An arginine on one helix of dihydroneopterin aldolase, an enzyme of folate biosynthesis, meets both chains of the antibody Fv examined here. It touches a phenylalanine of the heavy chain and a leucine of the light chain, amid helices and loops rich in charged residues. All structures and binding outcomes in this account are computed estimates of the interface, and none has been tested by experiment.

Target sequence: MKPFDEPFAAIDGPRLRGRGWSVFVDELKVPARVGIHAHEHEAPQPIVIDARLEYRCEPSEQGEWIDYDGYCARIASYLAHKPHTRLLETLVADIAALSFREWPALESLTLSVHKPKIRPGTKRVGVSLDWTRGDYLRWTGAAGQI

Starting Fv: VH: QVQLQQSGADLVRPGASVKLSCTASGFTITSFLIHWVKQRPEQGLEWIGRISPIEGFIKYAPKFQDKATLTADTSSNTAYLQLSSLTSEDTAVYYCGRNFLISSWGQGTTLTVSS VL: DIVMTQSQKLMSTSVGDRVSITCKASQIVGTLLAWYQQKPGQSPKPLIYLASKRHTGVPDRFTGSGSGTDFTLTINNVQSDDLADYFCLQNLDLPNTFGAGTKLELK

Here is the predicted structure of the unmutated complex.
């Protein structure tokens, strides 16, 4: 049993558990210069982006969180000015790297991209990436320096 | 609640170096980009660079690449701007700012470079 | 570098007026544009982000509009407290770049 003399108010306030907050974006439709075929180099084509951004919650909860409108705007503008990218895998990795670099609170990212014009007999076909900040750092070659 | 408290005004000689500080309260600097901006009356606002303190990733404007060094000390919740080889062109007010969208600004530090 | 041009360096107005301050980008920046207010001896204060969204605590008489390259900050029912410098900033590309500013003063 605890000593009966200890004041109950000595217990700290509530402590949050789990990975914190997430922001999600469903079906962000943007033009992008992407693809390996000759006709795909002629103009941007529509792609559809799905993202889930998981970030650490500050104990005060008075800091600015990831603004999902700002995130969507940044991705759209990035793609509008990005040079042509051959592979969807490369495009997805480039978007992921941008996300971790510009939002330091980001702990993990699930990112999917597909072209809306799909094969006959499928609903959608695309590429998905699931990175932690550790995965991002290893990909950039900065692992072990942080 | 969210505040960026910058170091006080400084008067320095040409050729010296100076280190300006920006201490955060109400948030942890590892969760945000920290920007530095120079302001002179005749040249307006100039973006110097930004640091991501969690990983030490830094971007400089080309003009400031050889002039400025950005660092951060996460234990003191403080970002730093070091300026080297000072000249009269470095006389300015220097601001720190928080976040991708630069939503919060420090009060500014006036630096005067004079012989 | 993306050049941000505020063609009006100085604007004279009266309390109660409607004022429009313009900002033009040398390249398409989409909606990645912000507006700041700066009074003498003070740091910049955020007004508008993402071209049109008001920052917390900004009165609704401040509105931002535009996208792409042409942007406008409109101040309705100008108050004496609104006399300041107003700067735009693009957040699309590095280095981030500011307009030269527009000073708003009383007639």
């Amino acid at each position: 049993m605890k000593p009966f003399d200890e004041p109950f108010a000595a217990i700290d306030g509530p402590r949050l558990r789990g990975r914190g907050w997430s922001v999600f974006v469903d079906e962000l439709k943007v033009p992008a210069r992407v693809g390996i075929h000759a006709h795909e180099h002629e103009a941007p084509q529509p792609i559809v982006i799905d993202a889930r951004l998981e970030y650490r919650c500050e104990p005060s909860e008075q800091g600015e969180w990831i603004d999902y409108d700002g995130y969507c705007a940044r991705i759209a503008s990035y793609l509008a000015h990005k040079p042509h990218t051959r592979l969807l895998e490369t495009l997805v990795a480039d978007i992921a790297a941008l996300s971790f670099r510009e939002w330091p609170a980001l702990e993990s990212l699930t990112l999917s991209v597909h072209k809306p014009k799909i094969r006959p007999g499928t609903k959608r076909v695309g590429v998905s990436l699931d990175w932690t900040r550790g995965d991002y750092l290893r990909w950039t070659g900065a692992a072990g320096q942080i | 609640q969210v505040q960026l408290q910058q170091s006080g005004a400084d008067l320095v000689r040409p050729g010296a170096s100076v280190k300006l500080s920006c201490t955060a309260s109400g948030f942890t600097i590892t969760s945000f980009l920290i920007h530095w901006v120079k302001q002179r009356p005749e040249q307006g606002l100039e973006w110097i660079g930004r640091i991501s303190p969690i990983e030490g990733f830094i971007k400089y404007a080309p003009k400031f690449q050889d002039k400025a060094t950005l660092t951060a000390d996460t234990s003191s919740n403080t970002a730093y701007l070091q300026l080297s080889s000072l000249t009269s062109e470095d006389t300015a007010v220097y601001y720190c700012g928080r976040n991708f969208l630069i939503s919060s600004w420090g009060q500014g530090t006036t630096l005067t470079v004079s012989s | 570098d993306i050049v941000m041009t505020q063609s009006q360096k100085l604007m004279s107005t009266s309390v109660g007026d409607r004022v429009s301050i313009t900002c033009k980008a040398s390249q398409i920046v989409g909606t990645l544009l912000a507006w700041y207010q700066q009074k003498p001896g003070q740091s910049p204060k955020p007004l508008i982000y993402l071209a049109s969204k008001r920052h917390t605590g900004v009165p609704d008489r401040f509105t931002g509009s535009g996208s792409g390259t042409d942007f406008t900050l409109t101040i309705n029912n100008v108050q004496s407290d609104d006399l300041a410098d107003y700067f735009c900033l693009q957040n699309l590309d590095l280095p981030n770049t500011f307009g030269a500013g527009t000073k708003l003063e009383l007639k």

Numbering runs sequentially along each chain and follows no antibody convention. Antibody residues are marked heavy or light, and all others belong to the target. The arginine is Arg74, flanked by heavy Phe100 and light Leu32. Around it, the starting model has salt bridges from heavy Arg50 to Glu102, heavy Glu55 to Arg133, heavy Arg98 to Glu64 and light Lys53 to Asp69. Each mutant is compared with the parent sequence, meaning the best design up to that point.

The framework mutation light Y49S leaves predicted binding about the same. The tyrosine only grazes Asp67, and the serine has no lasting contact with the target. The ring appears to contribute little from this marginal position, and the parent sequence is retained.

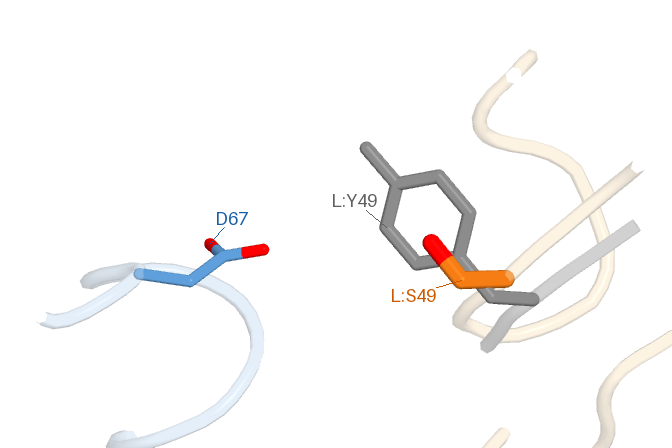
Light Y49S is shown near Asp67, with the old side chain in gray, the new one in orange and target residues in blue. Here and below, any dashes link polar atoms that lie close in one sampled model; the text follows the consensus of the predictions, so the two can differ.

Heavy S31R in CDR-H1, together with heavy S103G in CDR-H3, gives a predicted gain. Heavy Ser31 lies at the limit of contact with Glu58, Pro104 and Ala105. The longer arginine forms a hydrogen bond to the backbone of Arg56 and a salt bridge with Glu61, while resting against Ala105. Heavy position 103 merely gives up a faint contact with Glu64, and elsewhere heavy Ile54 loses touch with Pro104. The arginine's reach into the target loops is the likelier source of the gain, although this mutant cannot separate the two mutations. Both enter the parent sequence.

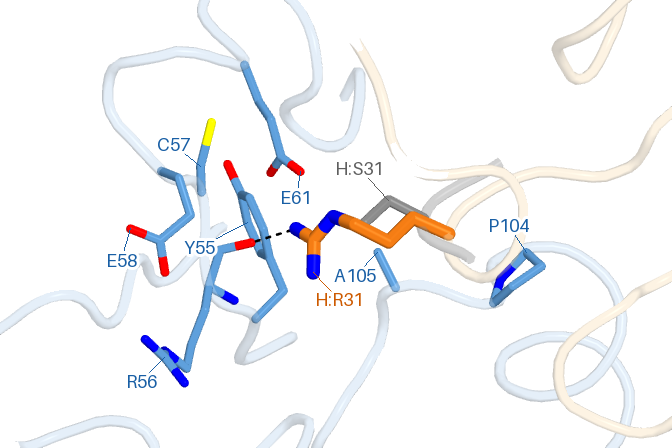
Heavy S31R is shown with Arg56, Glu58, Glu61, Pro104 and Ala105 among the surrounding target residues.

Predicted binding is stronger with heavy R31Y and heavy E55D combined. The tyrosine gives up the arginine's bonds to Arg56 and Glu61, lies against Cys57 and Ala105, and makes a main-chain hydrogen bond with Ala105. In CDR-H2, the aspartate keeps the salt bridge to Arg133 but drops the glutamate's contact with Leu137. Its neighbor heavy Ile54 now settles against Pro104 and Arg133, while heavy Arg50 comes near the like charge of Arg101. A shorter acid may let this loop sit closer, but either mutation could account for the gain. Both are carried forward.

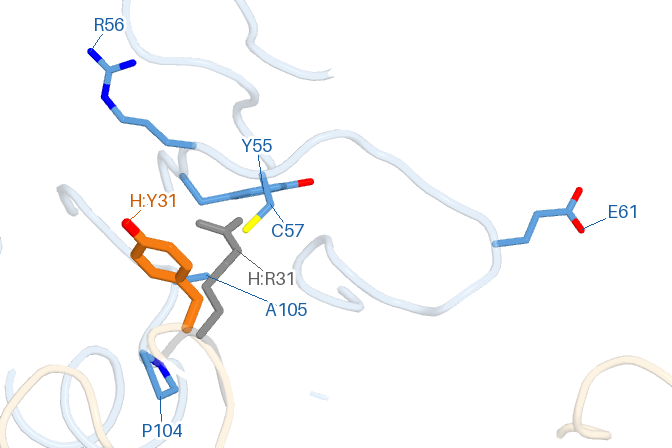
Heavy R31Y is shown beside Arg56, Cys57, Glu61, Pro104 and Ala105.

Light L32D, in CDR-L1, brings a large predicted loss. The leucine lies against Ala73 and Arg74, whereas the aspartate mutant cannot be placed reliably on the target. An acid might seem a natural partner for arginine, but the stem of an arginine is hydrocarbon, as is the side chain of alanine. Covering that surface with a carboxylate would probably cost hydration without adequate return. The leucine stays.

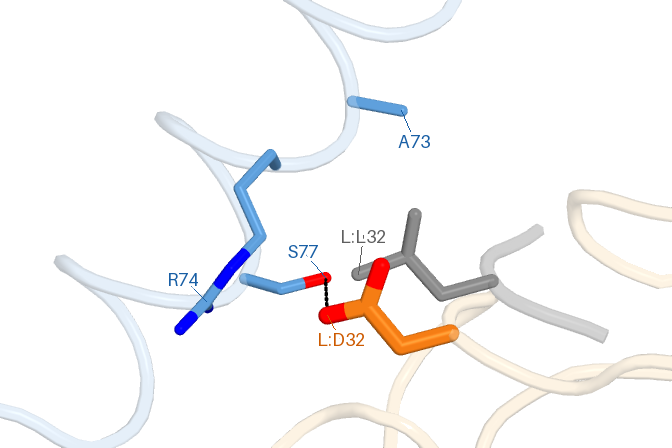
Light L32D is shown with Ala73, Arg74 and Ser77.

The calculation favors heavy F57D, in CDR-H2. The phenylalanine, which rested on Arg101 in the starting model, only brushes Ile146 in the parent sequence. The aspartate makes a similarly faint contact with Arg101, and the salt bridge from heavy Arg50 to Glu102 disappears. These contacts do not explain the gain, though exchanging an underused hydrophobic ring for a small polar group may suit this charged edge. The mutant becomes the parent sequence.

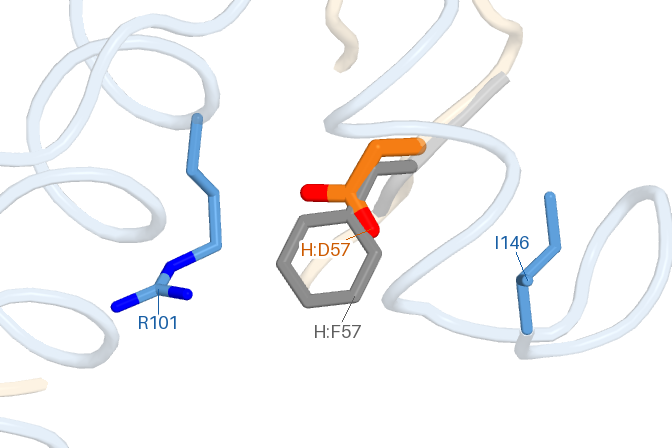
Heavy F57D is shown with Arg101 and Ile146.

With the reversion heavy G103S, the prediction is essentially unchanged. Neither residue holds a steady contact with the target. Elsewhere heavy Tyr31 and Phe32 pick up Trp65, and heavy Phe100 picks up Gly70, to no net benefit. Indifference at this position suggests that the earlier gain from heavy S31R and S103G came mainly from position 31. The glycine remains.

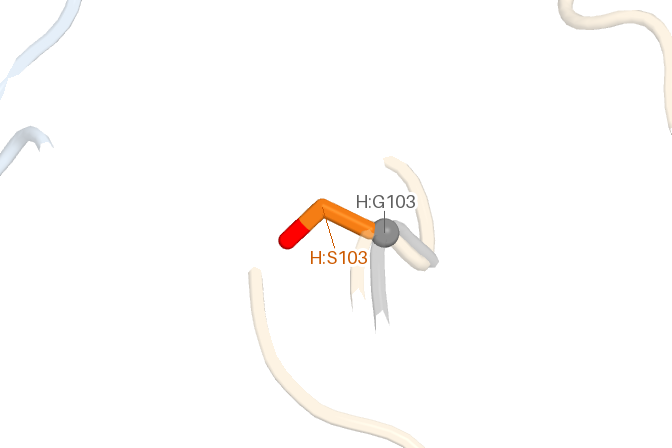
Heavy G103S is shown with no target residue near enough to be drawn.

Combining light L32F with light L92R, in CDR-L3, makes predicted binding much weaker. In the parent sequence, light Leu32 covers Ala73, Arg74 and Ser77, and light Leu92 lies along the same helix at Ser77 and His81. In the mutant the Fv shifts, leaving the phenylalanine against Glu64 and Pro104 and the arginine just within reach of Gly63. Heavy Phe100 gains Glu102, but heavy Phe32 loses Glu64 and heavy Asp55 loses a contact with Leu137. The two larger side chains apparently cannot both be seated on the helix, and the pair is discarded.

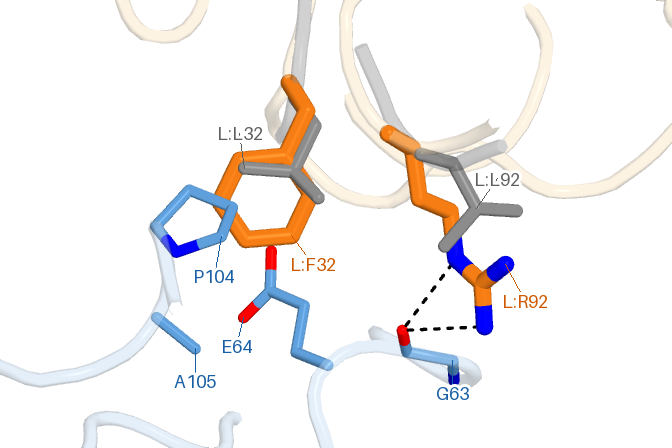
Light L32F and L92R are shown near Gly63, Glu64, Pro104 and Ala105, with the old binder laid onto the new pose.

Light L92S yields a predicted gain. Where the leucine leans on Ser77 and His81, the serine forms a hydrogen bond with Ser77 and another, through its own backbone, with Arg74. Heavy Phe32 loses its contact with Glu64. This stretch of helix is polar, and a small hydroxyl-bearing residue plausibly lets the loop approach closely enough to bond to it. The serine joins the parent sequence.

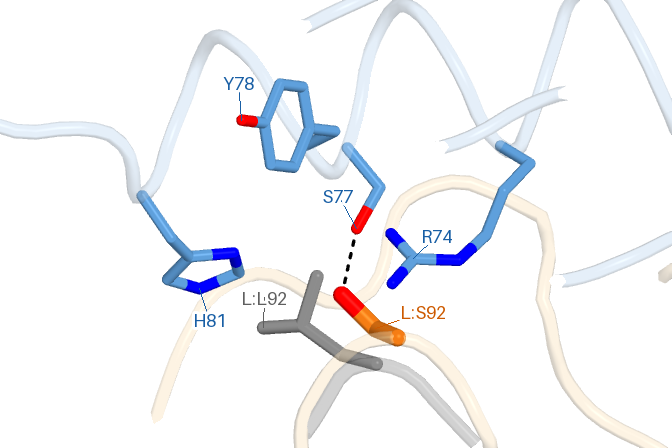
Light L92S is shown with Arg74, Ser77, Tyr78 and His81.

The double mutant heavy L33K and S52D is strongly disfavored by the calculation. Heavy Leu33, in CDR-H1, rests on Glu102 and Pro104, and heavy Ser52, in CDR-H2, skims the same proline. No dependable complex emerges for the mutant. Although lysine could in principle pair with Glu102, the mutations put two charges beside a nonpolar ring that cannot solvate them. Either or both could be responsible, and neither is kept.

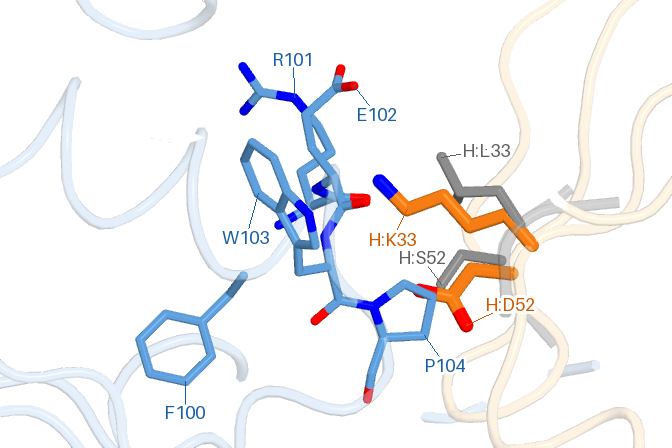
Heavy L33K and S52D are shown near Arg101, Glu102, Trp103 and Pro104, with the mutant laid onto the earlier design's pose.

Light L32F on its own produces a large predicted loss. The phenylalanine touches Ala73 and Arg74 just as the leucine does, but contacts are lost around it. Light Ile28 no longer makes its backbone hydrogen bond to His81, light Leu50 leaves Asp69, and heavy Leu33 leaves Glu102. The ring seems to act as a wedge that holds neighboring loops off the target. It could therefore account for the earlier loss without any help from light L92R. The parent sequence stands.

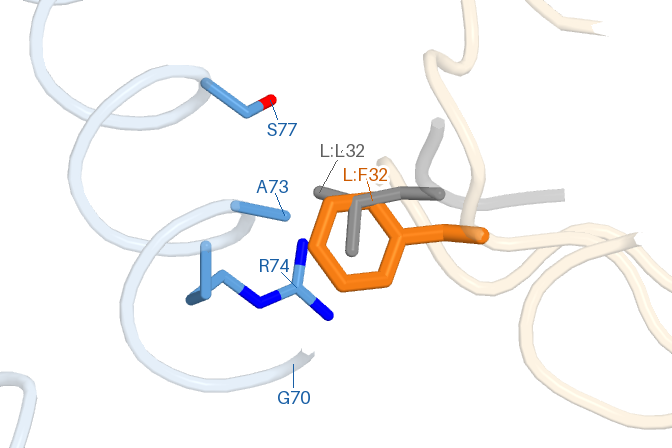
Light L32F is shown against Gly70, Ala73, Arg74 and Ser77.

Heavy Y31R makes little difference to predicted binding. In the current parent sequence, the tyrosine hydrogen-bonds to Arg56 and lies against Arg56, Trp65 and Ala105. The arginine bonds to the backbone of Arg56, keeps Ala105 and restores the salt bridge with Glu61. Two quite different large side chains thus serve about equally well. This points to heavy E55D as the main contributor when it accompanied R31Y, although the background has since changed. The tyrosine is retained.

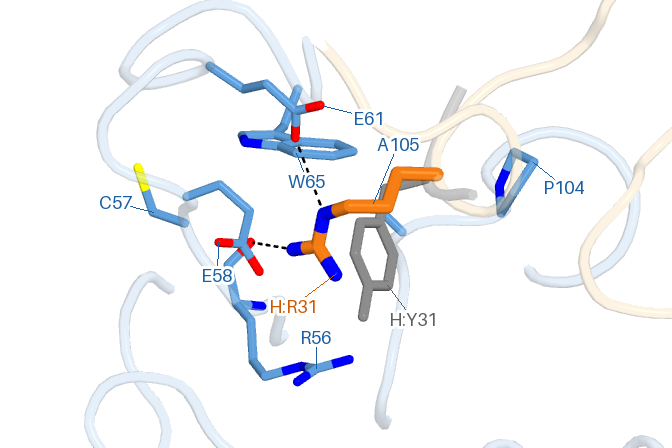
Heavy Y31R is shown with Arg56, Glu61, Trp65 and Ala105 among the nearby target residues.

Predicted binding is far weaker with heavy L33Y. The leucine's contacts with Glu102 and Pro104 have no counterpart to inspect, because the mutant's placement is too uncertain. Taken with the lysine-containing mutant, this suggests a snug site suited to a compact, nonpolar side chain. Heavy Leu33 is kept.

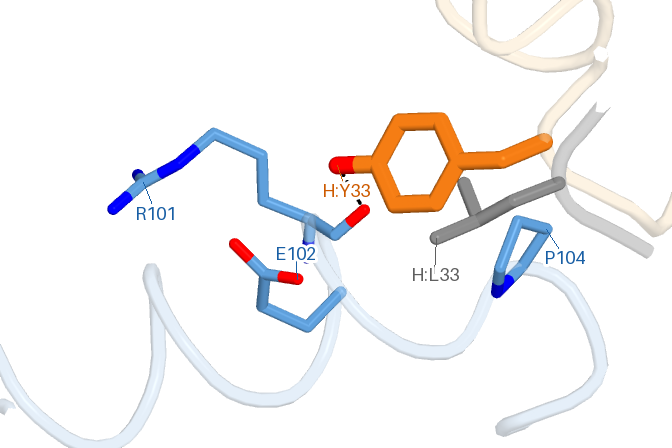
Heavy L33Y is shown with Arg101, Glu102 and Pro104.

For light L32Y, the calculation returns a large loss. The Fv moves, and the tyrosine ends up against Pro104, away from the leucine's place on Ala73 and Arg74. Heavy Phe100 loses Arg74 and heavy Asp55 loses its salt bridge with Arg133, which relief of a like-charge approach between heavy Lys59 and Arg101 does not offset. As with phenylalanine, the ring is probably too bulky for this helix face. The parent sequence is unchanged.

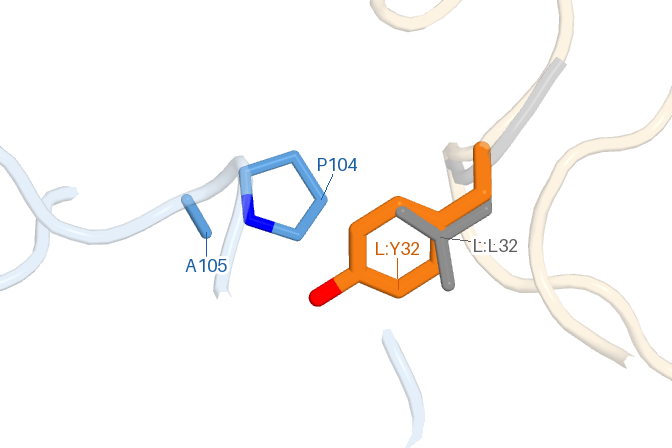
Light L32Y is shown near Pro104 and Ala105, with the old binder laid onto the new pose.

Heavy D57N paired with light L32V is about neutral in the calculation. The asparagine rests against Arg101, as the aspartate now does, while the shorter valine keeps Ala73 but no longer reaches Arg74. Light Ser92 loses its hydrogen bond to Ser77, and new contacts join heavy Phe32 to Glu64 and light Asp93 to His81. Unless the two mutations offset each other, heavy position 57 does not require a charge and light position 32 tolerates a smaller aliphatic residue. The pair is not adopted.

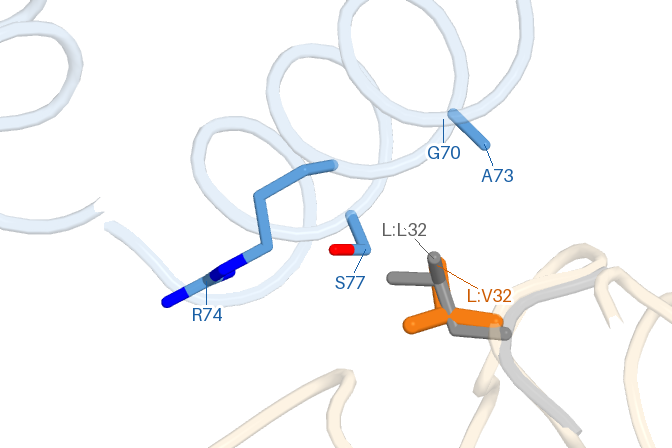
Light L32V is shown with Gly70, Ala73, Arg74 and Ser77.

The best design overall carries heavy S31Y, E55D, F57D and S103G together with light L92S. Its predicted binding is much stronger than that of the starting Fv, and its interface is modelled with confidence.

Final Fv: VH: QVQLQQSGADLVRPGASVKLSCTASGFTITYFLIHWVKQRPEQGLEWIGRISPIDGDIKYAPKFQDKATLTADTSSNTAYLQLSSLTSEDTAVYYCGRNFLIGSWGQGTTLTVSS VL: DIVMTQSQKLMSTSVGDRVSITCKASQIVGTLLAWYQQKPGQSPKPLIYLASKRHTGVPDRFTGSGSGTDFTLTINNVQSDDLADYFCLQNSDLPNTFGAGTKLELK

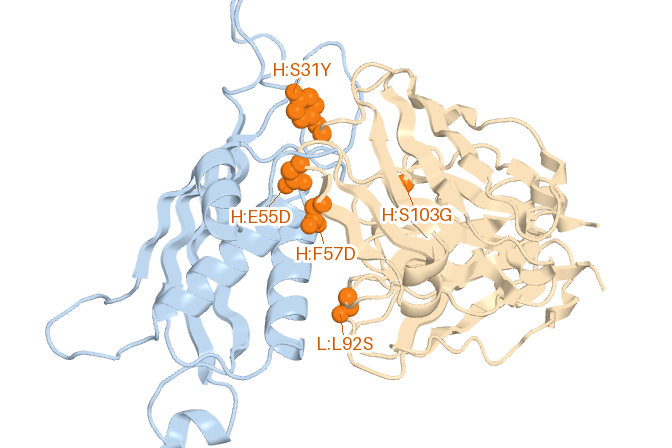
The final complex is shown with the target in pale blue, the binder in pale orange and the side chains that differ from the start as orange spheres.

The predictions favor a binder that fits two compact aliphatic side chains to this target: light Leu32 on Ala73 and Arg74, and heavy Leu33 on Glu102 and Pro104. Aromatic rings are strongly disfavored at both positions, as is every mutant that puts a charge at either, even with an opposite charge nearby. Heavy Phe100 on Arg74 and Trp103, heavy Asn99 at Glu64, and light Lys53 at Asp67 and Asp69 also support the modelled interface, though they are not varied.

Around this core, the calculation prefers a large side chain capable of hydrogen bonding, tyrosine or arginine, at heavy 31 to span Arg56 and Ala105. It appears to favor a short acid at heavy 55 facing Arg133, and it favors small polar residues at heavy 57 beside Arg101 and at light 92 against Arg74 and Ser77. Light 49 and heavy 103 matter little among the residues tried. Added bulk is predicted to pay where the target loops leave room for it, and is best avoided where a leucine already fits.